Nanobody edits against a phage tail assembly protein

The target was a phage tail assembly protein from Pseudomonadota.

Target sequence: MENTTNQADDAAGLTEEEAARVEYTDDAVAVTLLEPLTFKASKLDDERTIERLVLPKKIKGKHLQAMDKAAGEMGKTLALLATLARIPVAAAGELDARDIDVAMKAVTPFLPKLPATGRY

Starting nanobody, numbered sequentially along the chain: EVQLQASGGGLVQAGGSLRLSCAASGSTSNIKGMAWYRQSPGKERELVAKSGVFFTTYADSVKGRFTISNDAAKNTVDLQMNSLKPEDTAVYYCNALSNRYRGGRVSLIDVWGQGTQVTVSS

Predicted complex (target, then binder):
């Protein structure tokens, strides 16, 4: 029985429909949103609507540092996504929860490997 | 491909302790997170503890009593379970979140170990 591999793809990885919304390029991962995101970069800017998040494959220390000032697991996740996608944190907070899930799964392969314990 | 082997279950009196261990083998450099889940009779499988790249997460019912830890040298993830209660009786499953490379593309998959029974008597 191949019960681990087939079942695991449905439980943790992207479904076929989710994967169809993710495009890998040389330098980036692009995620087409279920719910387009409308925001202003500042109160002086016109509203922007984006239909895709574009996330870098090369994740740098400055991206990880964005999580340092946020509180809680979700707050840190939104801070990371915002800096990777180059949108305001408030805008990342307006993302559909399903799009947050797909975006995080899509970039996880490019995050650091699981660190050893006891190194705090 | 990653394979997981769980061990350390057994019978223990309430208030006691157990340490579960999950050994990973195969393509272990692909692992991005490891977790312990449990399933009691008549209930759905639930997350107990998760060790990801950045965060460790515990179910509310086990916070302060259970500790998840990784040993990268041994490719193991352990669950130290202290102050055990009869409610902790369940089959415990080790899980790994792993990269999978196929045709030049990468995706994530869940890999599951066999369950190990933990029984806490009152």
């Amino acid at each position: 029985m191949e019960n681990t591999t087939n079942q695991a793809d449905d439980a943790a990885g992207l479904t076929e429909e989710e994967a169809a919304r993710v495009e890998y390029t040389d330098d980036a991962v692009a995620v087409t949103l279920l719910e387009p995101l409308t925001f202003k970069a500042s109160k002086l800017d016109d509203e922007r609507t984006i239909e895709r998040l574009v996330l870098p494959k090369k994740i740098k220390g400055k991206h990880l540092q964005a999580m340092d000032k946020a509180a809680g697991e979700m707050g840190k996740t939104l801070a990371l996504l915002a800096t990777l996608a180059r949108i305001p944190v408030a805008a990342a907070g307006e993302l559909d929860a399903r799009d947050i899930d797909v975006a995080m799964k899509a970039v996880t392969p490019f995050l650091p490997k699981l660190p050893a314990t006891g190194r705090y | 491909e990653v394979q997981l082997q769980a061990s350390g279950g057994g019978l223990v009196q309430a208030g006691g302790s157990l340490r579960l261990s999950c050994a990973a083998s195969g393509s272990t450099s692909n692992i991005k997170g490891m977790a312990w889940y449990r399933q009691s009779p008549g209930k759905e499988r639930e997350l107990v503890a998760k060790s990801g790249v950045f965060f460790t997460t515990y179910a509310d019912s086990v916070k302060g009593r259970f500790t998840i830890s990784n040993d990268a040298a041994k490719n193991t993830v352990d669950l130290q379970m202290n102050s055990l209660k009869p409610e902790d009786t369940a089959v415990y499953y080790c899980n790994a979140l792993s990269n999978r490379y196929r045709g030049g593309r990468v995706s994530l998959i869940d890999v599951w170990g066999q369950g190990t029974q933990v029984t806490v008597s009152s």

All structures and binding outcomes here were computed, and none was measured.

1. The Asp110Tyr variant, edited in the binder's CDR3, was predicted to gain affinity and became the running best. The starting design had no reliable placement, whereas Tyr110 lay against target Ala12 and formed a backbone hydrogen bond with target Asp9. Removing a negative charge near target Asp9 and Asp10 may have helped.

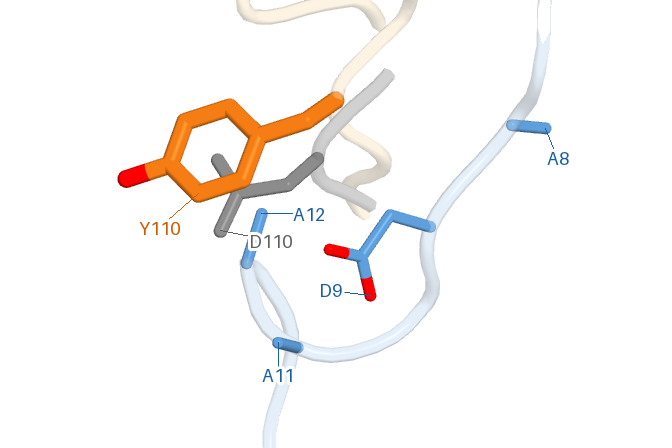
Asp110Tyr near target Asp9 and Ala12, with the old side chain gray, the new one orange and target residues blue. Each close-up shows one of several predicted models, with close polar atoms joined by dashes; a bond that most other predictions lack is treated as absent in the text.

2. For Val53Tyr in CDR2 with Leu108Ile in CDR3, predicted affinity was severely compromised. Val53 had touched target Tyr120, and Leu108 had nestled among target Ala12, Lys105, Thr108 and Pro109. The variant could not be placed reliably, perhaps because of added bulk at 53 or altered branching at 108.

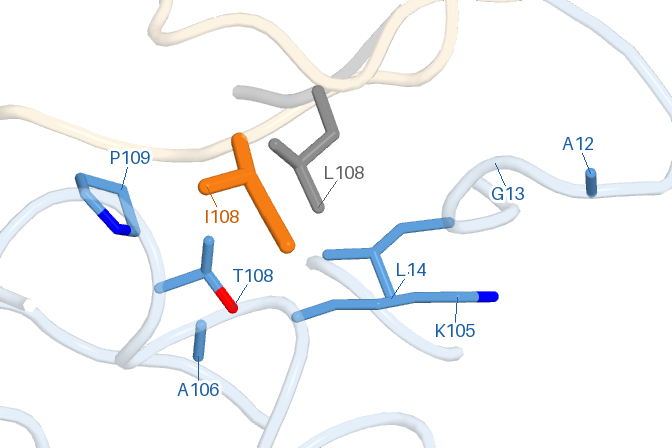
Leu108Ile with target Ala12, Lys105, Thr108 and Pro109.

3. With Ser51Phe and Phe54Leu in CDR2, modelled binding went up, and both were kept. Ser51 had only grazed target Leu114, while Phe51 rested against Leu114 and Pro115. Leu54 retained target Met67, Leu80 and Leu111 but gave up Leu64 and Tyr120. Binder Gln3 also met target Asn6. Better hydrophobic coverage by Phe51 was plausible, although neither edit was tested alone.

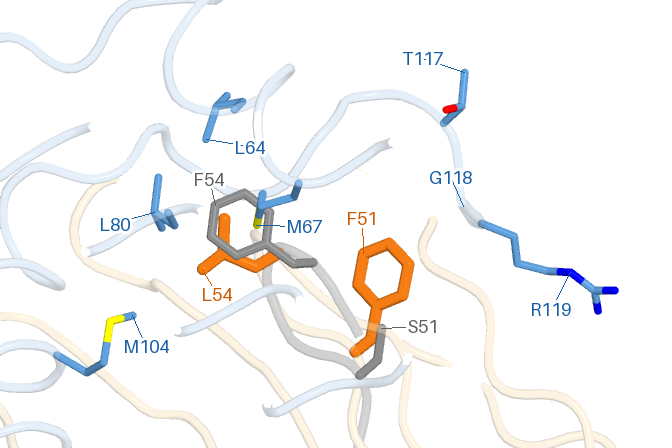
Phe54Leu and Ser51Phe with target Leu64, Met67, Leu80 and Thr117.

4. The variant with Phe51Ser and Tyr110Asp was predicted to lose much of its affinity. These reversions removed the rings that had met target Leu114, Pro115 and Ala12, and no credible complex remained. Small polar side chains probably suited at least one of these nonpolar spots poorly.

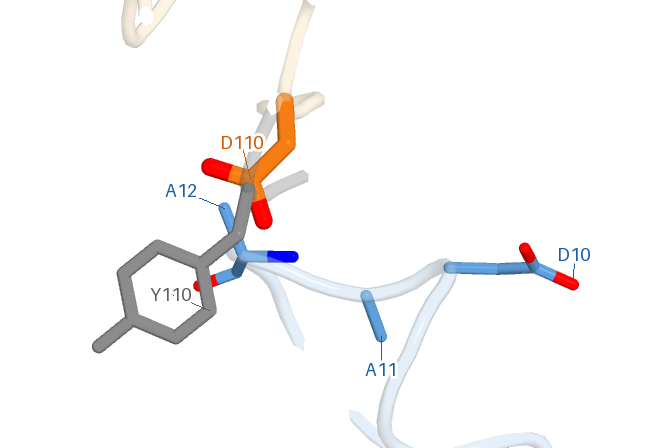
Tyr110Asp beside target Asp10, Ala11 and Ala12.

5. For Ile109Ser in CDR3, computed affinity was heavily compromised. Ile109 had only brushed target Asp9, Asp10 and Ala12, yet the serine variant had no dependable binding mode. Such light contacts did not explain so large a loss; the isoleucine may have supported the loop's shape.

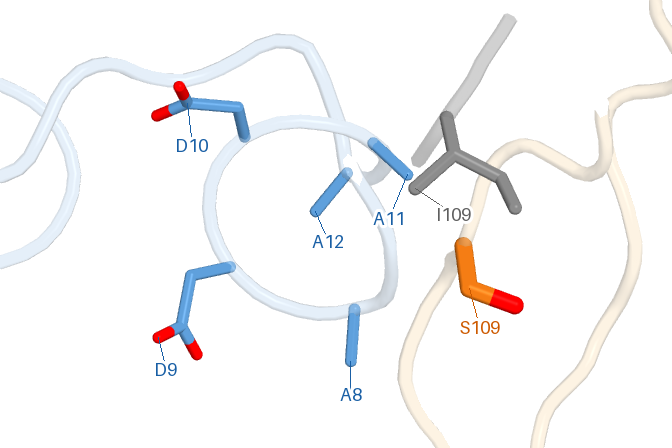
Ile109Ser along target Ala8 through Ala12.

6. With Leu54Ile and Phe55Tyr in CDR2, predicted binding went down sharply. Leu54 had sat among target Met67, Leu80 and Leu111, and Phe55 against target Glu73 and Lys76. Although both edits were conservative, the binder's placement became uncertain, suggesting sensitivity to side-chain shape or the added hydroxyl.

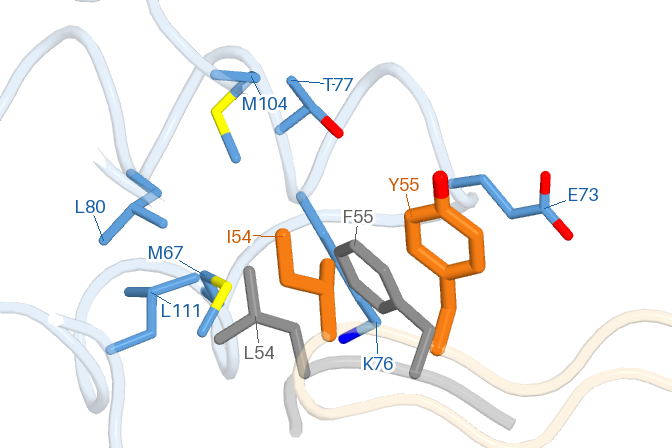
Leu54Ile and Phe55Tyr with target Met67, Glu73, Lys76 and Leu80.

7. The variant with Gly52Thr in CDR2 and Ser107Gly in CDR3 was expected to gain affinity and became the running best. Position 52 still skimmed target Leu114 but no longer Tyr120, and position 107, previously without a steady contact, brushed target Pro109. The binder shifted: its Ile31 reached target Thr117, and its Lys50 formed a salt bridge with target Glu73. Binder Gln3 and Val111 left target Asn6, and binder Asn70 lost a hydrogen bond to target Pro115. The benefit may have come from this repositioning.

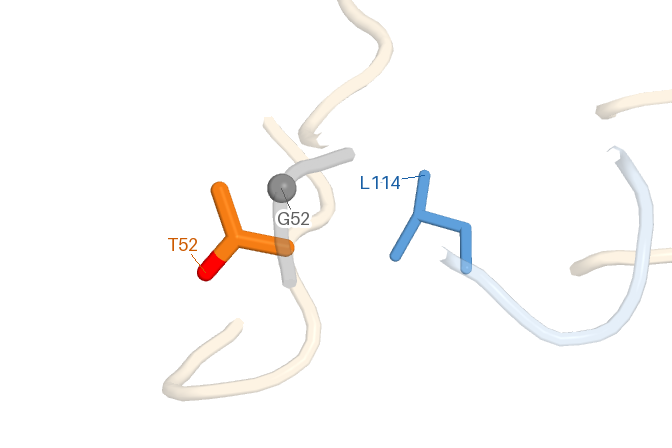
Gly52Thr beside target Leu114.

8. For Leu54Asp, predicted affinity was badly compromised, and no convincing complex emerged. Leu54 had occupied the hydrophobic patch of target Met67, Leu80 and Leu111. A carboxylate there would probably have shed its water without finding a polar partner.

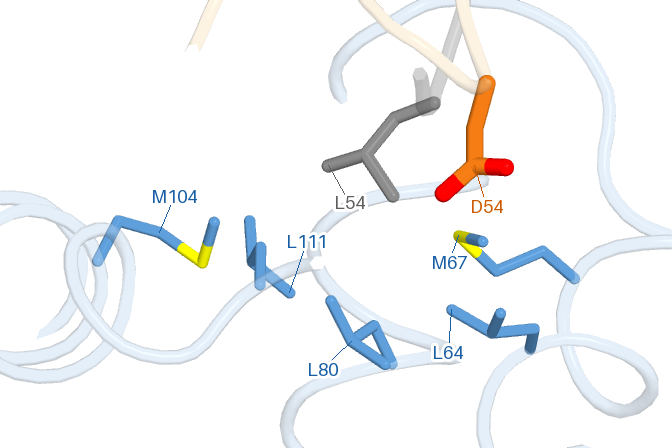
Leu54Asp laid onto the earlier design's pose, with target Met67, Leu80 and Leu111.

9. With Arg100His in CDR3, modelled binding stayed about where it was, and the running best kept arginine. Arg100 had formed a salt bridge with target Asp10, while His100 made no lasting contact. The bridge apparently contributed little, as is common when water competes for both charges.

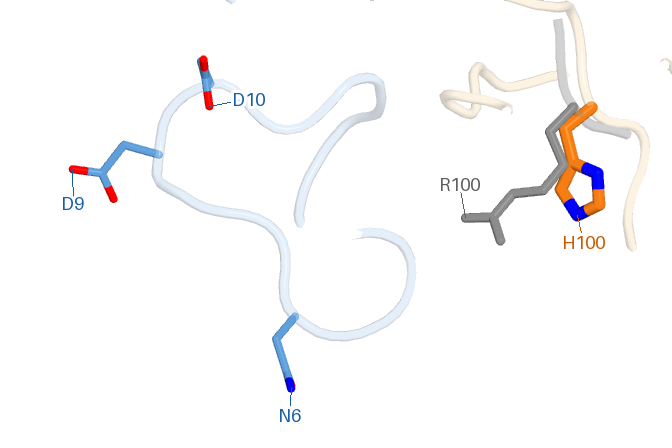
Arg100His with target Asn6, Asp9 and Asp10.

10. The variant with Val53Pro and Phe55Tyr was predicted to lose affinity. Position 53 moved from target Pro112 to Leu114 and Pro115. Tyr55 stayed against target Glu73 and added a hydrogen bond to it, but lost target Lys76. That lost contact, or proline's constraint on the CDR2 backbone, may have outweighed the new bond.

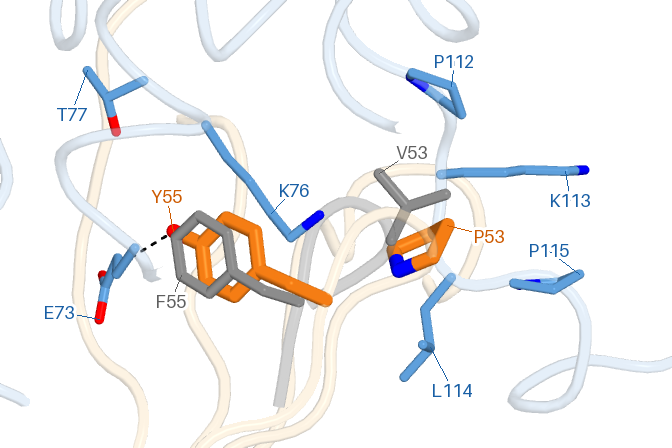
Val53Pro and Phe55Tyr with target Glu73, Lys76, Pro112 and Leu114.

11. For Leu108Val with Tyr110Asp, expected affinity was greatly compromised. Leu108 had spanned target Ala12, Lys105, Thr108 and Pro109, with Tyr110 also covering Ala12. The variant found no trustworthy placement, possibly because shortening both side chains stripped too much nonpolar surface from CDR3.

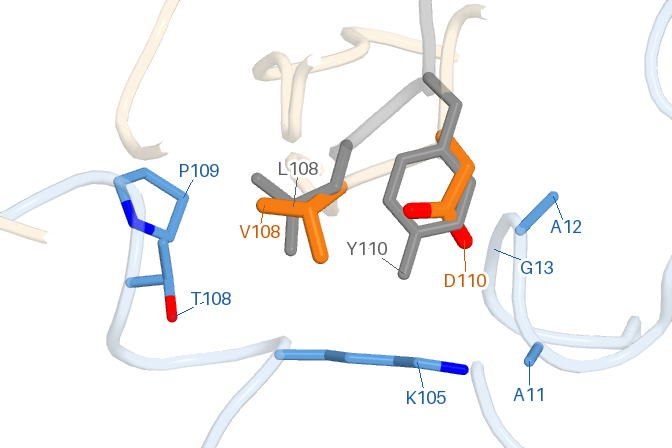
Leu108Val and Tyr110Asp with target Ala12, Lys105, Thr108 and Pro109.

12. With Thr52Ile and Tyr110Asp, computed binding went down. Ile52 lost threonine's light touch on target Leu114. Asp110 made a backbone hydrogen bond with target Asp9 but lacked tyrosine's contact with target Ala12. As the binder shifted, its Val53 traded target Pro112 for Leu111, its Leu54 left target Leu111, and its Ile31 left target Thr117. The result fitted a preference for tyrosine at 110 without isolating it.

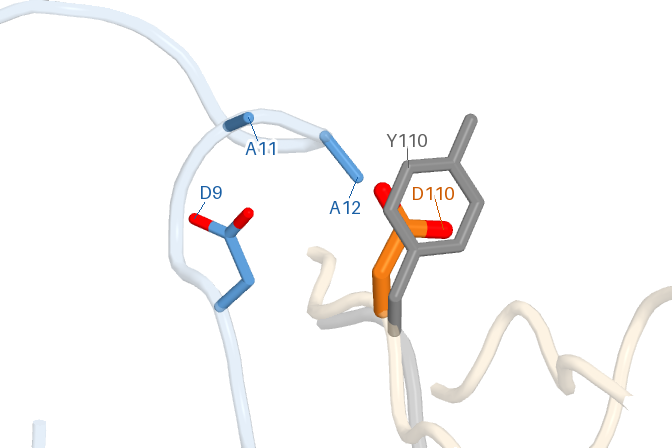
Tyr110Asp with target Asp9, Ala11 and Ala12.

13. The variant with Val53Met in CDR2 and Asn99Trp in CDR3 was predicted to lose a great deal of affinity. Val53 had touched target Pro112, while Asn99 had rested on target Pro109 and hydrogen-bonded to its backbone. No clear binding mode survived, perhaps because the larger side chains crowded the interface or that bond was lost.

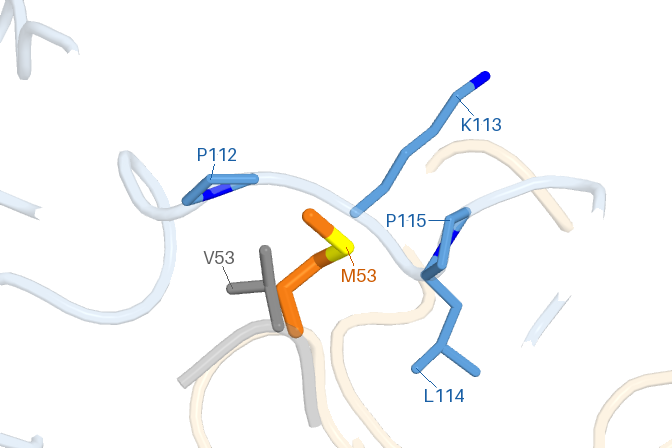
Val53Met beside target Pro112 through Pro115.

14. For Gly33Glu in CDR1 with Thr56Ile in CDR2, predicted affinity improved, and both were carried forward. Position 33 only grazed target Leu114 before and after, but Ile56 lay against target Tyr120, where threonine had lacked a steady partner. Binder Phe51, Val53 and Thr57 gained contacts with target Pro115, Leu114 and Glu73, respectively. Binder Ile31 lost its links to target Leu114 and Thr117, and binder Lys50 its salt bridge. The added nonpolar contact plausibly outweighed these losses, though the edits were not separated.

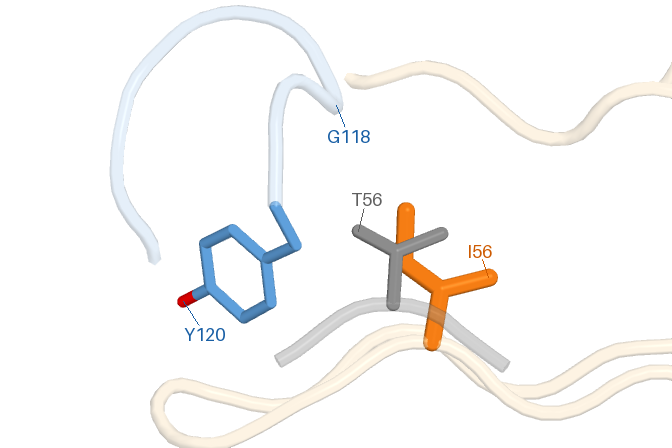
Thr56Ile with target Gly118 and Tyr120.

15. With Ile109Val and Tyr110Arg, modelled binding went down. Ile109 had touched target Ala8, Asp9 and Asp10, whereas valine reached only Ala8. Arg110 kept the backbone bond to target Asp9, but both it and binder Leu108 lost target Ala12. Binder Ile31 regained a backbone bond to target Leu114, and binder Phe55 met target Lys76. Even beside acidic residues, a positive charge apparently could not replace the lost packing.

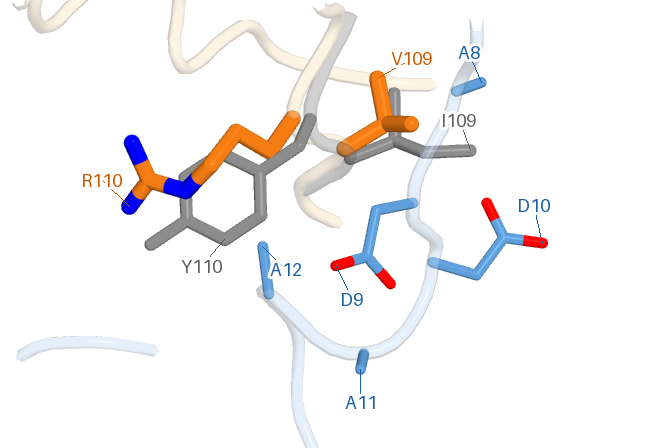
Tyr110Arg and Ile109Val along target Ala8 through Ala12.

The best design overall came from step 14 and carried Gly33Glu, Ser51Phe, Gly52Thr, Phe54Leu, Thr56Ile, Ser107Gly and Asp110Tyr. It was predicted to bind far better than the start, with moderate confidence in its interface.

Final sequence: EVQLQASGGGLVQAGGSLRLSCAASGSTSNIKEMAWYRQSPGKERELVAKFTVLFITYADSVKGRFTISNDAAKNTVDLQMNSLKPEDTAVYYCNALSNRYRGGRVGLIYVWGQGTQVTVSS

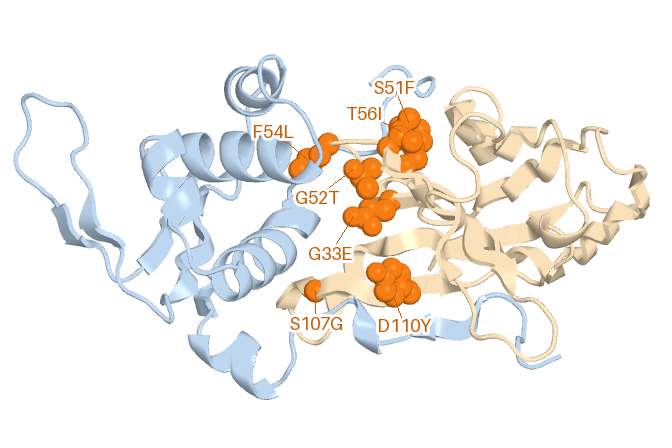
The whole final complex, with the target pale blue, the binder pale orange and side chains that differ from the start as orange spheres.

The predictions favored a binder that gripped this target mainly through nonpolar side chains in two loops. In CDR2, that meant leucine at 54 for target Met67 and Leu80, an aromatic ring at 51 for target Pro115 and Tyr120, and isoleucine at 56, also against Tyr120. Compact Val53 covered target Pro112 and Leu114, and Phe55 lay along target Glu73.

In CDR3, they favored Asn99 at the backbone of target Pro109, Leu108 between target Ala12 and the helix bearing Lys105 to Pro109, Ile109 along target Ala8 to Asp10, and Tyr110 over target Ala12. Backbone hydrogen bonds from binder Tyr110 and Trp112 held target Asp9 and Gln7.

Single edits argued against aspartate at binder positions 54 and 110 and serine at 109, while the salt bridge from binder Arg100 appeared dispensable. Paired edits argued less directly against bulky residues or proline at 53, isoleucine at 54, tyrosine at 55, tryptophan at 99, beta-branched residues at 108, and valine at 109 with arginine at 110.